Student: The target is a polymorphic toxin type 24 domain-containing protein from Streptomyces, possibly just one domain of it.

Its sequence is: MPWCGIDLSSATPHSGRFPNSAKPNEVLVRGKHDGSVTAYAVYDDQGLPIKRVDVDPDSKPHGGVPAPHVLETTRNVNPKTGQTFLTWKKMPRPARPDELPQ

The starting binder is a nanobody, numbered sequentially along its chain: QVQLQESGGGLVQAGGSLRLSCAASGTDIRNYNAGWYRQAPGKERELVASIFTSGITLYADSVKGRFTISRDNAKNTVYLQMNSLKPEDTAVYYCAVRERSKYYSKTRDDYWGQGTQVTVSS

The two are predicted to dock like this:
Amino acid sequence: MPWCGIDLSSATPHSGRFPNSAKPNEVLVRGKHDGSVTAYAVYDDQGLPIKRVDVDPDSKPHGGVPAPHVLETTRNVNPKTGQTFLTWKKMPRPARPDELPQ
Amino acid sequence: QVQLQESGGGLVQAGGSLRLSCAASGTDIRNYNAGWYRQAPGKERELVASIFTSGITLYADSVKGRFTISRDNAKNTVYLQMNSLKPEDTAVYYCAVRERSKYYSKTRDDYWGQGTQVTVSS
């Protein structure tokens, strides 16, 4: 029976700041002592971050965008080497329903 | 023991409206995501509408603009307002709640109502 939102049951618990790299296709999740999820980070097939989703409605707004909100990376390509590198966008967006924890 | 009790189903003419209620007991629904599902004969049960603990809602494409999910935490009740009903909305409607995700656990408790029949005649 499908439920809406992201299924975080296979995500890896993490404490503190989310790293700049992780295992390929990894999802890291953190939360409060009571187990409630406060944020998660999604990594691409090279282990580079795609996004961080802040889900706690009591979180501080970023740029006037209240939680739940999403911080995303921008994908850039080095024209000399062809290598992809990521930078974090400065402005978050509101989270979509499919990005909220189940 | 958590129990969900649906009400408000029945027979209605096409174009009409119904309001389904799902009264919860044995827990505080503020900590649960809630949803309405439906199952027509010979079909798989499908999600109709969800409301997250944050208050954000999600609807199946087939009901967008016609149905509204809501909750009243003081009454411990979830609602589905169904407007502009069509014969294809005919189904058994189920209320369900799932405890919101906990990052250290792979299991979450789900609770389901027994269902209420909605029949829309042309």
């Amino acid at each position: 029976m499908p439920w809406c939102g992201i299924d975080l049951s296979s995500a890896t618990p993490h404490s503190g700041r989310f790293p700049n790299s992780a295992k390929p296709n990894e999802v890291l999740v953190r939360g409060k002592h009571d187990g409630s999820v406060t944020a998660y980070a999604v990594y691409d097939d090279q282990g580079l971050p795609i996004k961080r989703v802040d889900v706690d409605p009591d979180s501080k707004p970023h740029g006037g965008v209240p939680a739940p909100h999403v911080l995303e990376t921008t994908r850039n390509v080095n024209p000399k080497t062809g290598q992809t590198f990521l930078t974090w966008k400065k402005m978050p967006r509101p989270a979509r329903p499919d990005e909220l924890p189940q | 023991q958590v129990q969900l009790q649906e009400s408000g189903g029945g027979l209605v003419q096409a174009g009409g409206s119904l309001r389904l209620s799902c009264a919860a007991s044995g827990t505080d629904i503020r900590n649960y995501n809630a949803g309405w599902y439906r199952q027509a004969p010979g079909k798989e049960r499908e999600l109709v509408a969800s409301i997250f603990t944050s208050g954000i809602t999600l609807y199946a494409d087939s009901v967008k603009g016609r149905f509204t999910i809501s909750r009243d935490n003081a009454k411990n009740t979830v609602y589905l307002q169904m407007n502009s009903l069509k014969p294809e909305d005919t189904a058994v409607y189920y209320c369900a709640v799932r405890e919101r995700s906990k990052y250290y656990s792979k299991t979450r408790d789900d609770y389901w109502g027994q269902g209420t029949q909605v029949t829309v005649s042309s």

How does it sit on the target?

Tutor: The prediction cannot place it reliably, so there are no contacts to read yet. None of these binders has been made or assayed; structures and binding effects alike are computed.

Student: What does R98K, in the binder's CDR3 loop, do?

Tutor: It is predicted to diminish binding. Lysine keeps the positive charge but offers fewer hydrogen-bond donors than arginine. Neither version has a dependable placement, so contacts cannot explain the loss. The start remains the parent sequence, the best design so far, on which new mutations are made.

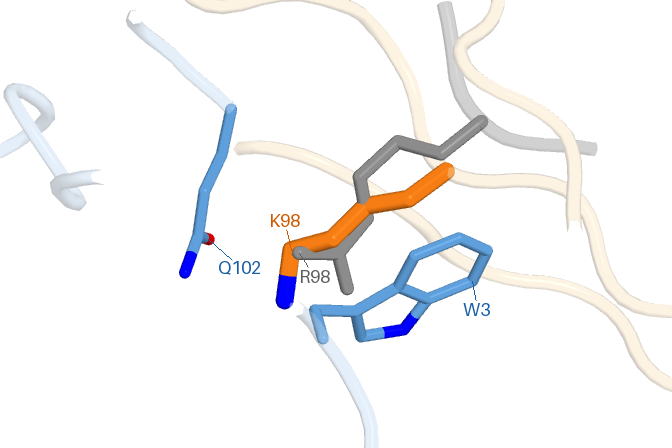
R98K is shown with target W3 and Q102, with the old side chain gray, the new one orange and target residues blue. Throughout, dashed lines are the polar contacts of just the one model drawn; the text goes by what most predictions agree on, which may be fewer bonds.

Student: And I56G, in CDR2?

Tutor: That design is expected to be a weaker binder, and I56 stays. Glycine removes a hydrophobic side chain and loosens the backbone, but with the complex still uncertain, either explanation is a guess.

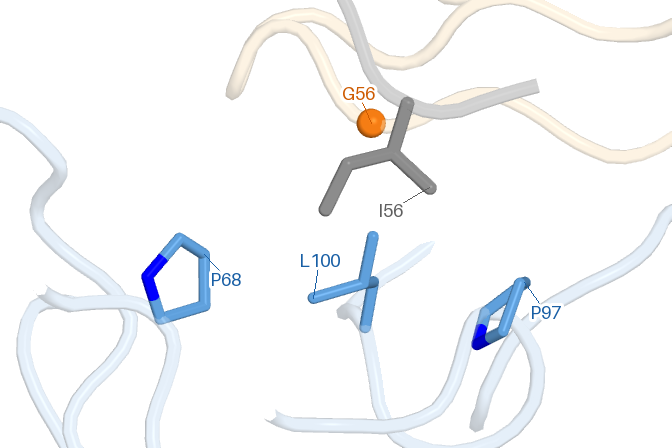
I56G is shown with target P68, P97 and L100.

Student: What about Y103L, in CDR3?

Tutor: Predicted binding is stronger, and the nanobody now takes up a well-defined position. Its L103 rests against target V29, R30, G31 and G35, and their backbones join through a hydrogen bond at G35. A compact aliphatic side chain may fit this strand and loop more easily than tyrosine's ring. This becomes the parent sequence.

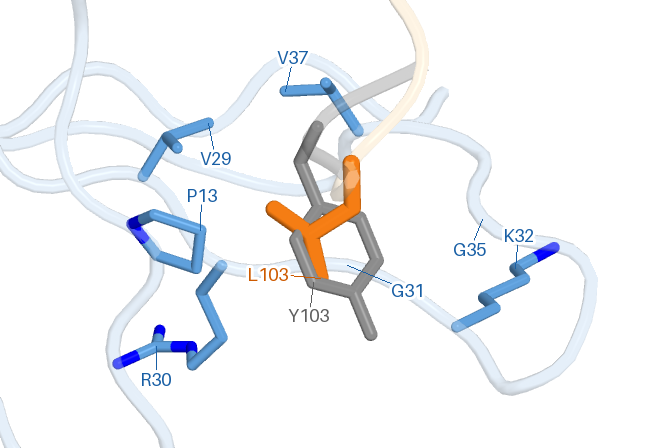
Y103L is shown with target V29, R30, G31 and G35.

Student: How does S101T, in the same loop, fare?

Tutor: Predicted binding is essentially unchanged. Both residues hydrogen-bond to the backbone of target Q102. Threonine, with its extra methyl, also meets target L8 and V37, and binder I56 reaches target P97, but these additions bring no clear benefit. The parent sequence keeps serine.

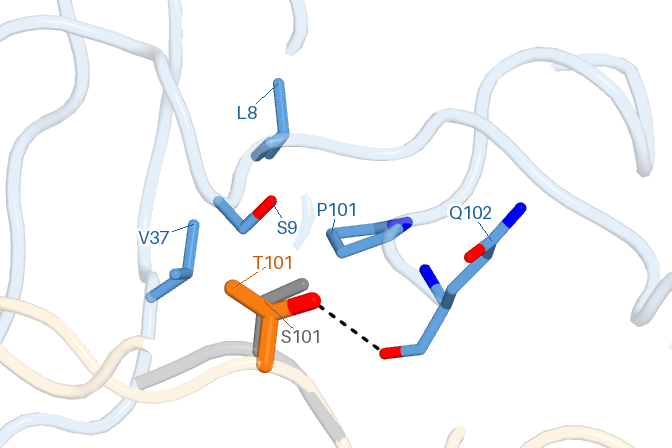
S101T is shown with target L8, V37 and Q102.

Student: Suppose CDR3 takes A96E+S101L+L103F together.

Tutor: That is far inferior by the score and is dropped. In the parent sequence, A96 lies against target W3, S101 bonds to target Q102, and L103 covers the patch around target V29; now the binder has no reliable placement. A charge beside tryptophan or extra bulk in the loop could be responsible, but the mutations cannot be separated.

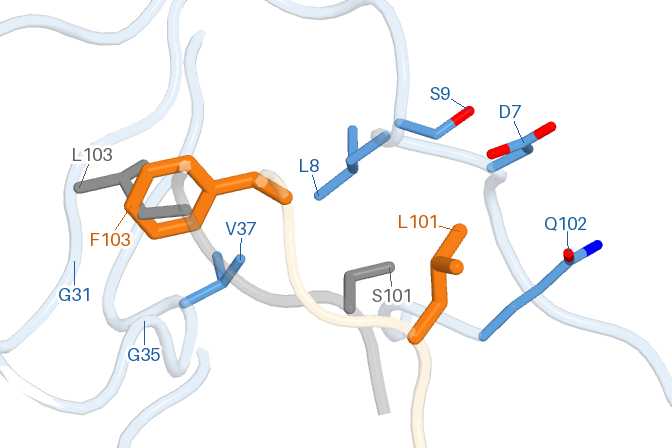
S101L+L103F is shown with target L8, G35, V37 and Q102.

Student: What happens with F52L, in CDR2?

Tutor: It is computed to be unfavorable. Binder F52 nestles among target C4, G5, P97 and L100, bridging the two ends of the target chain. With leucine the arrangement becomes uncertain, suggesting that hydrophobicity without the ring's shape is insufficient. F52 stays.

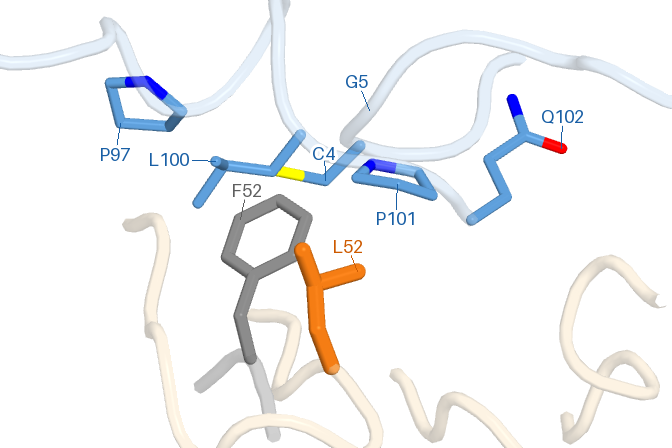
F52L is shown with target C4, G5, P97 and L100.

Student: And R98N, back in CDR3?

Tutor: Predicted binding is much weaker, so arginine remains. Binder R98 lies along target W3 and hydrogen-bonds to target Q102, whereas the asparagine design cannot be placed with confidence. The short, neutral side chain probably lacks the reach to cover the tryptophan, though the lost charge may also matter.

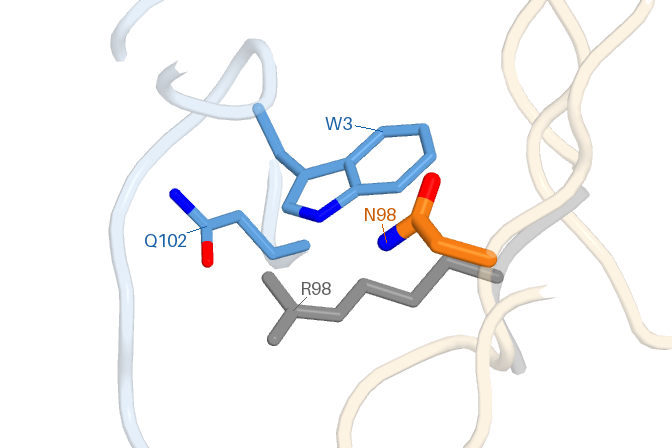
R98N is shown with target W3 and Q102.

Student: What about V97I, next door?

Tutor: It is about level by the score and is not kept. Either residue only grazes target W3, so the added carbon seems to have little to do. Elsewhere, binder I56 gains contact with target P97, while binder R98 loses its hydrogen bond to target Q102.

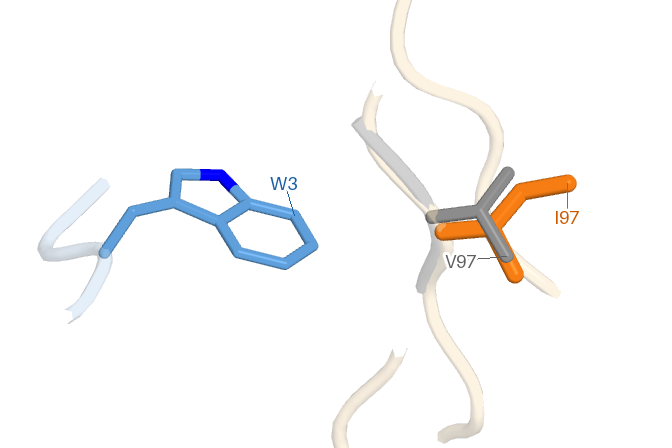
V97I is shown with target W3.

Student: How does D110E, later in CDR3, do?

Tutor: It is computed to be roughly neutral, and the parent sequence stands. Both acids touch target W3 and hydrogen-bond to it, so extra length appears unnecessary here. Binder I56 picks up target P97, and binder K102 lets go of target G35.

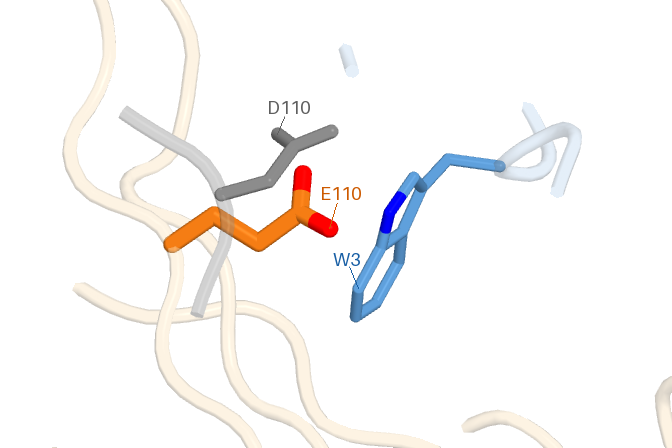
D110E is shown with target W3.

Student: What does L58F do in CDR2?

Tutor: It is predicted to boost binding and joins the parent sequence. Phenylalanine meets target C4 and P97, as leucine does, and the binder's framework L47 now reaches C4 too. Aromatic faces pair well with proline rings and sulfur, which may explain the gain.

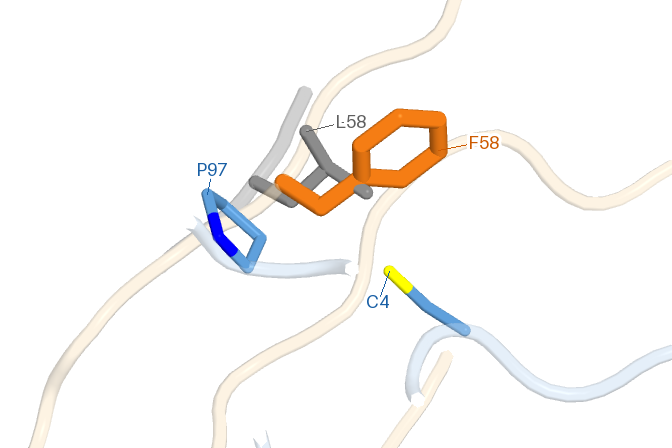
L58F is shown with target C4 and P97.

Student: And F52W in that loop?

Tutor: This design is expected to be a much weaker binder and is set aside. Phenylalanine's contacts with target C4, G5, P97 and L100 give way to an unsettled complex. Since both smaller leucine and larger tryptophan lose ground, the site seems selective for shape.

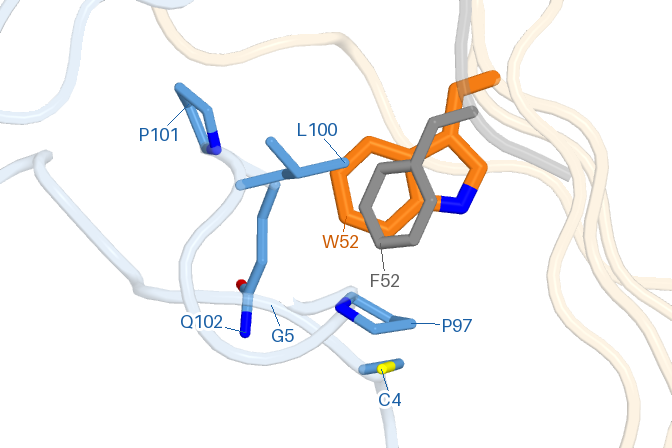
F52W is shown with target C4, G5, P97 and L100.

Student: What comes of R98K+S101T+K102R, all in CDR3?

Tutor: The combination is superior by the score and becomes the parent sequence. K98 still lies against target W3 but lacks arginine's hydrogen bond to target Q102. T101 keeps its bonds to Q102, and both it and binder L103 gain target V37. R102 only brushes target G35, where lysine sits closer. Binder N33 and R108 lose hydrogen bonds to the backbones of target P101 and Q102, respectively.

On earlier parent sequences, R98K alone is unfavorable and S101T neutral, while K102R never appears alone, so no single mutation earns the credit.

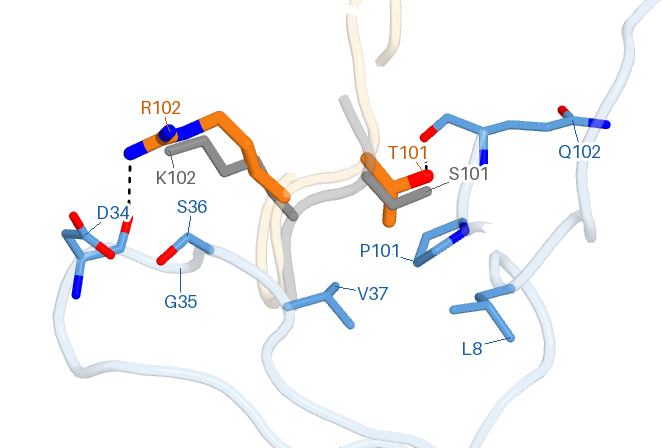
S101T+K102R is shown with target G35, V37 and Q102.

Student: What if CDR2 now takes the reversal F58L?

Tutor: Predicted binding is far weaker, so F58 stays. Leucine still touches target C4 and P97, but binder F52 loses P97 and binder L103 loses target V37, although T101 gains target L8. The ring at 58 may help seat its neighbors as well as making its own contacts.

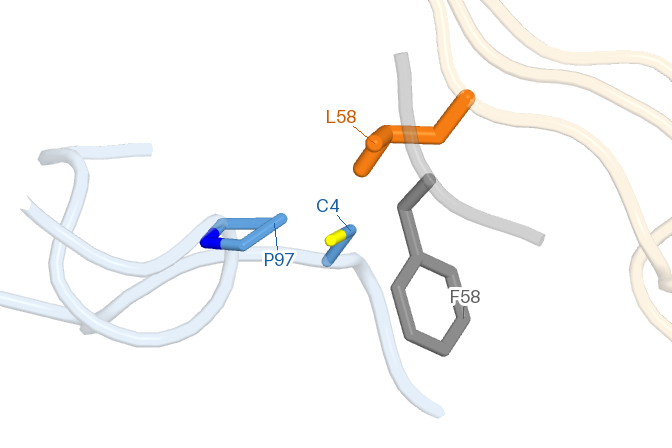
F58L is shown with target C4 and P97.

Student: How about N33S, in CDR1?

Tutor: It is inferior by the score and is not adopted. Asparagine lightly touches target W3, P101 and Q102; the shorter serine skims only W3 and Q102, and binder L103 loses target V37. Such faint changes explain the result only partly.

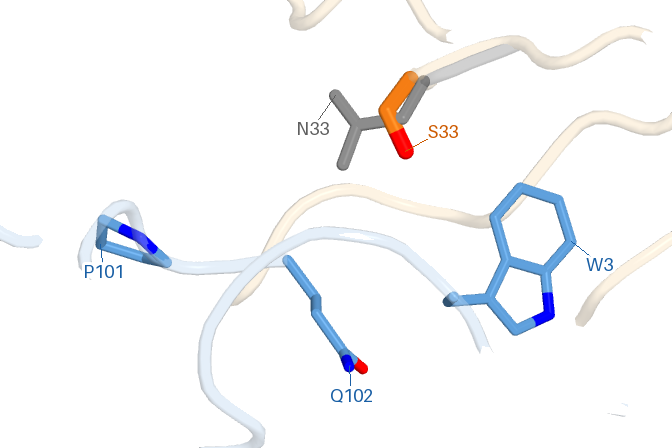
N33S is shown with target W3, P101 and Q102.

Student: And N33L+A34V+L103V, spanning CDR1 and CDR3?

Tutor: Predicted binding is about the same, so the parent sequence holds. L33 sits more snugly than asparagine against target W3 and Q102, while V34, like alanine, hardly reaches W3. V103 gives up target R30 and G31 and gains P13, keeping V29, V37 and the backbone bond to G35. Binder T101 adds target L8. Gains and losses may cancel.

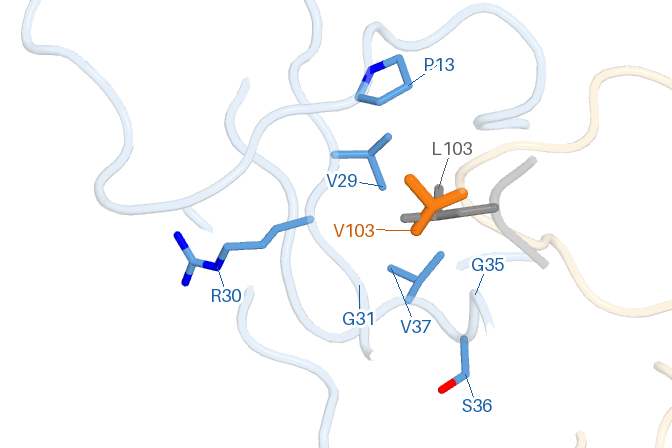
L103V is shown with target P13, V29, G35 and V37.

Student: What does A34F do in CDR1?

Tutor: It is predicted to diminish binding sharply, and alanine stays. Both residues make only glancing contact with target W3, and binder L103 loses target V37, which hardly accounts for so large a drop. This position usually faces a nanobody's core, so a bulky ring might distort the binder itself.

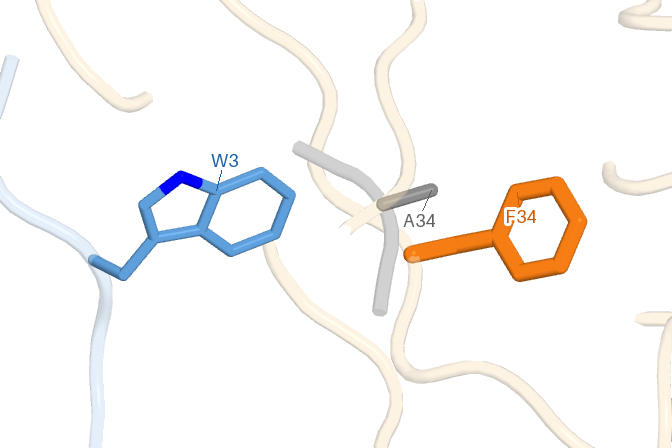
A34F is shown with target W3.

Student: What about D110E in CDR3 of the current parent sequence?

Tutor: Here it is computed to be favorable, and it is carried forward. Aspartate now scarcely reaches target W3, whereas glutamate, one carbon longer, restores both packing and the hydrogen bond. That apparently outweighs a lost salt bridge between binder R108 and target D7. In the earlier setting, aspartate already makes those W3 contacts, which may be why the same mutation adds nothing there.

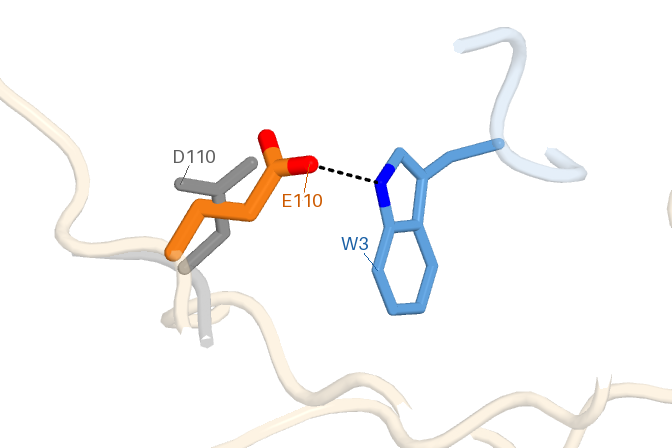
D110E is shown with target W3.

Student: And F52Y+R102L+L103Y, across CDR2 and CDR3?

Tutor: That design is expected to be a far weaker binder and is discarded. Y52 keeps target C4, hydrogen-bonds to its backbone and meets Q102, but abandons G5, P97 and L100. L102 settles against target G35, which arginine only brushes, and Y103 trades target V37 for P13. Binder E110 loses its packing against target W3, while T101 gains target L8 and R108 regains its salt bridge to target D7. Lost nonpolar contact is a plausible cause, but no mutation is isolated.

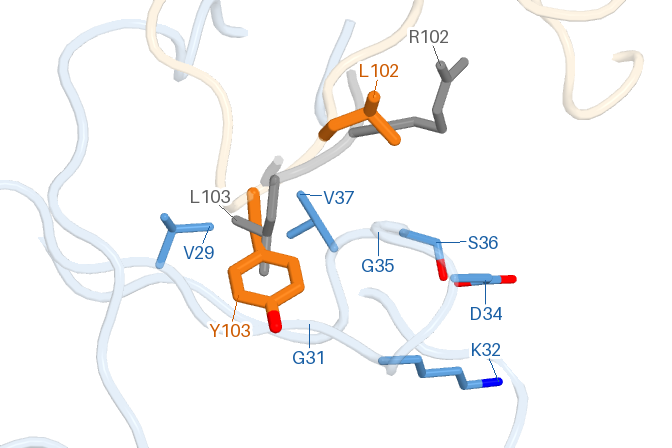
R102L+L103Y is shown with target V29, G31, D34, G35 and V37.

Student: Which design is best overall?

Tutor: The one carrying L58F+R98K+S101T+K102R+Y103L+D110E. Its predicted binding is far stronger than the start's, and its interface is modelled with confidence.

Its sequence is: QVQLQESGGGLVQAGGSLRLSCAASGTDIRNYNAGWYRQAPGKERELVASIFTSGITFYADSVKGRFTISRDNAKNTVYLQMNSLKPEDTAVYYCAVKERTRLYSKTRDEYWGQGTQVTVSS

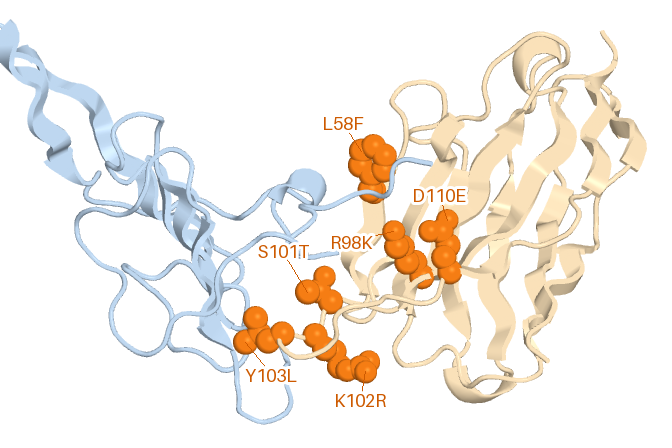
The whole final complex is shown with the target pale blue, the binder pale orange and side chains that differ from the start as orange spheres.

Student: So what does this target want from a binder?

Tutor: The predictions favor surrounding target W3 with binder N33, Y37, a small A96, a long lysine or arginine at 98, and an acid at 110 long enough to hydrogen-bond to it. Framework Y37, R45 and W112 cover nearby target M1.

They also favor phenylalanines at 52 and 58 against target C4 and P97, supported by binder L47 and I56. In CDR3, they favor serine or threonine at 101, bonding to the backbone of target Q102, and a compact aliphatic residue at 103, with leucine best supported, lying beside target V29 and V37 and bonding through its backbone to G35.

They argue against replacing F52, shrinking 58, shortening 98, putting serine at 33 or placing a large ring at 34. Glycine at 56, a charge at 96 and aromatics at 103 also look risky, though that evidence comes from uncertain complexes or combined mutations.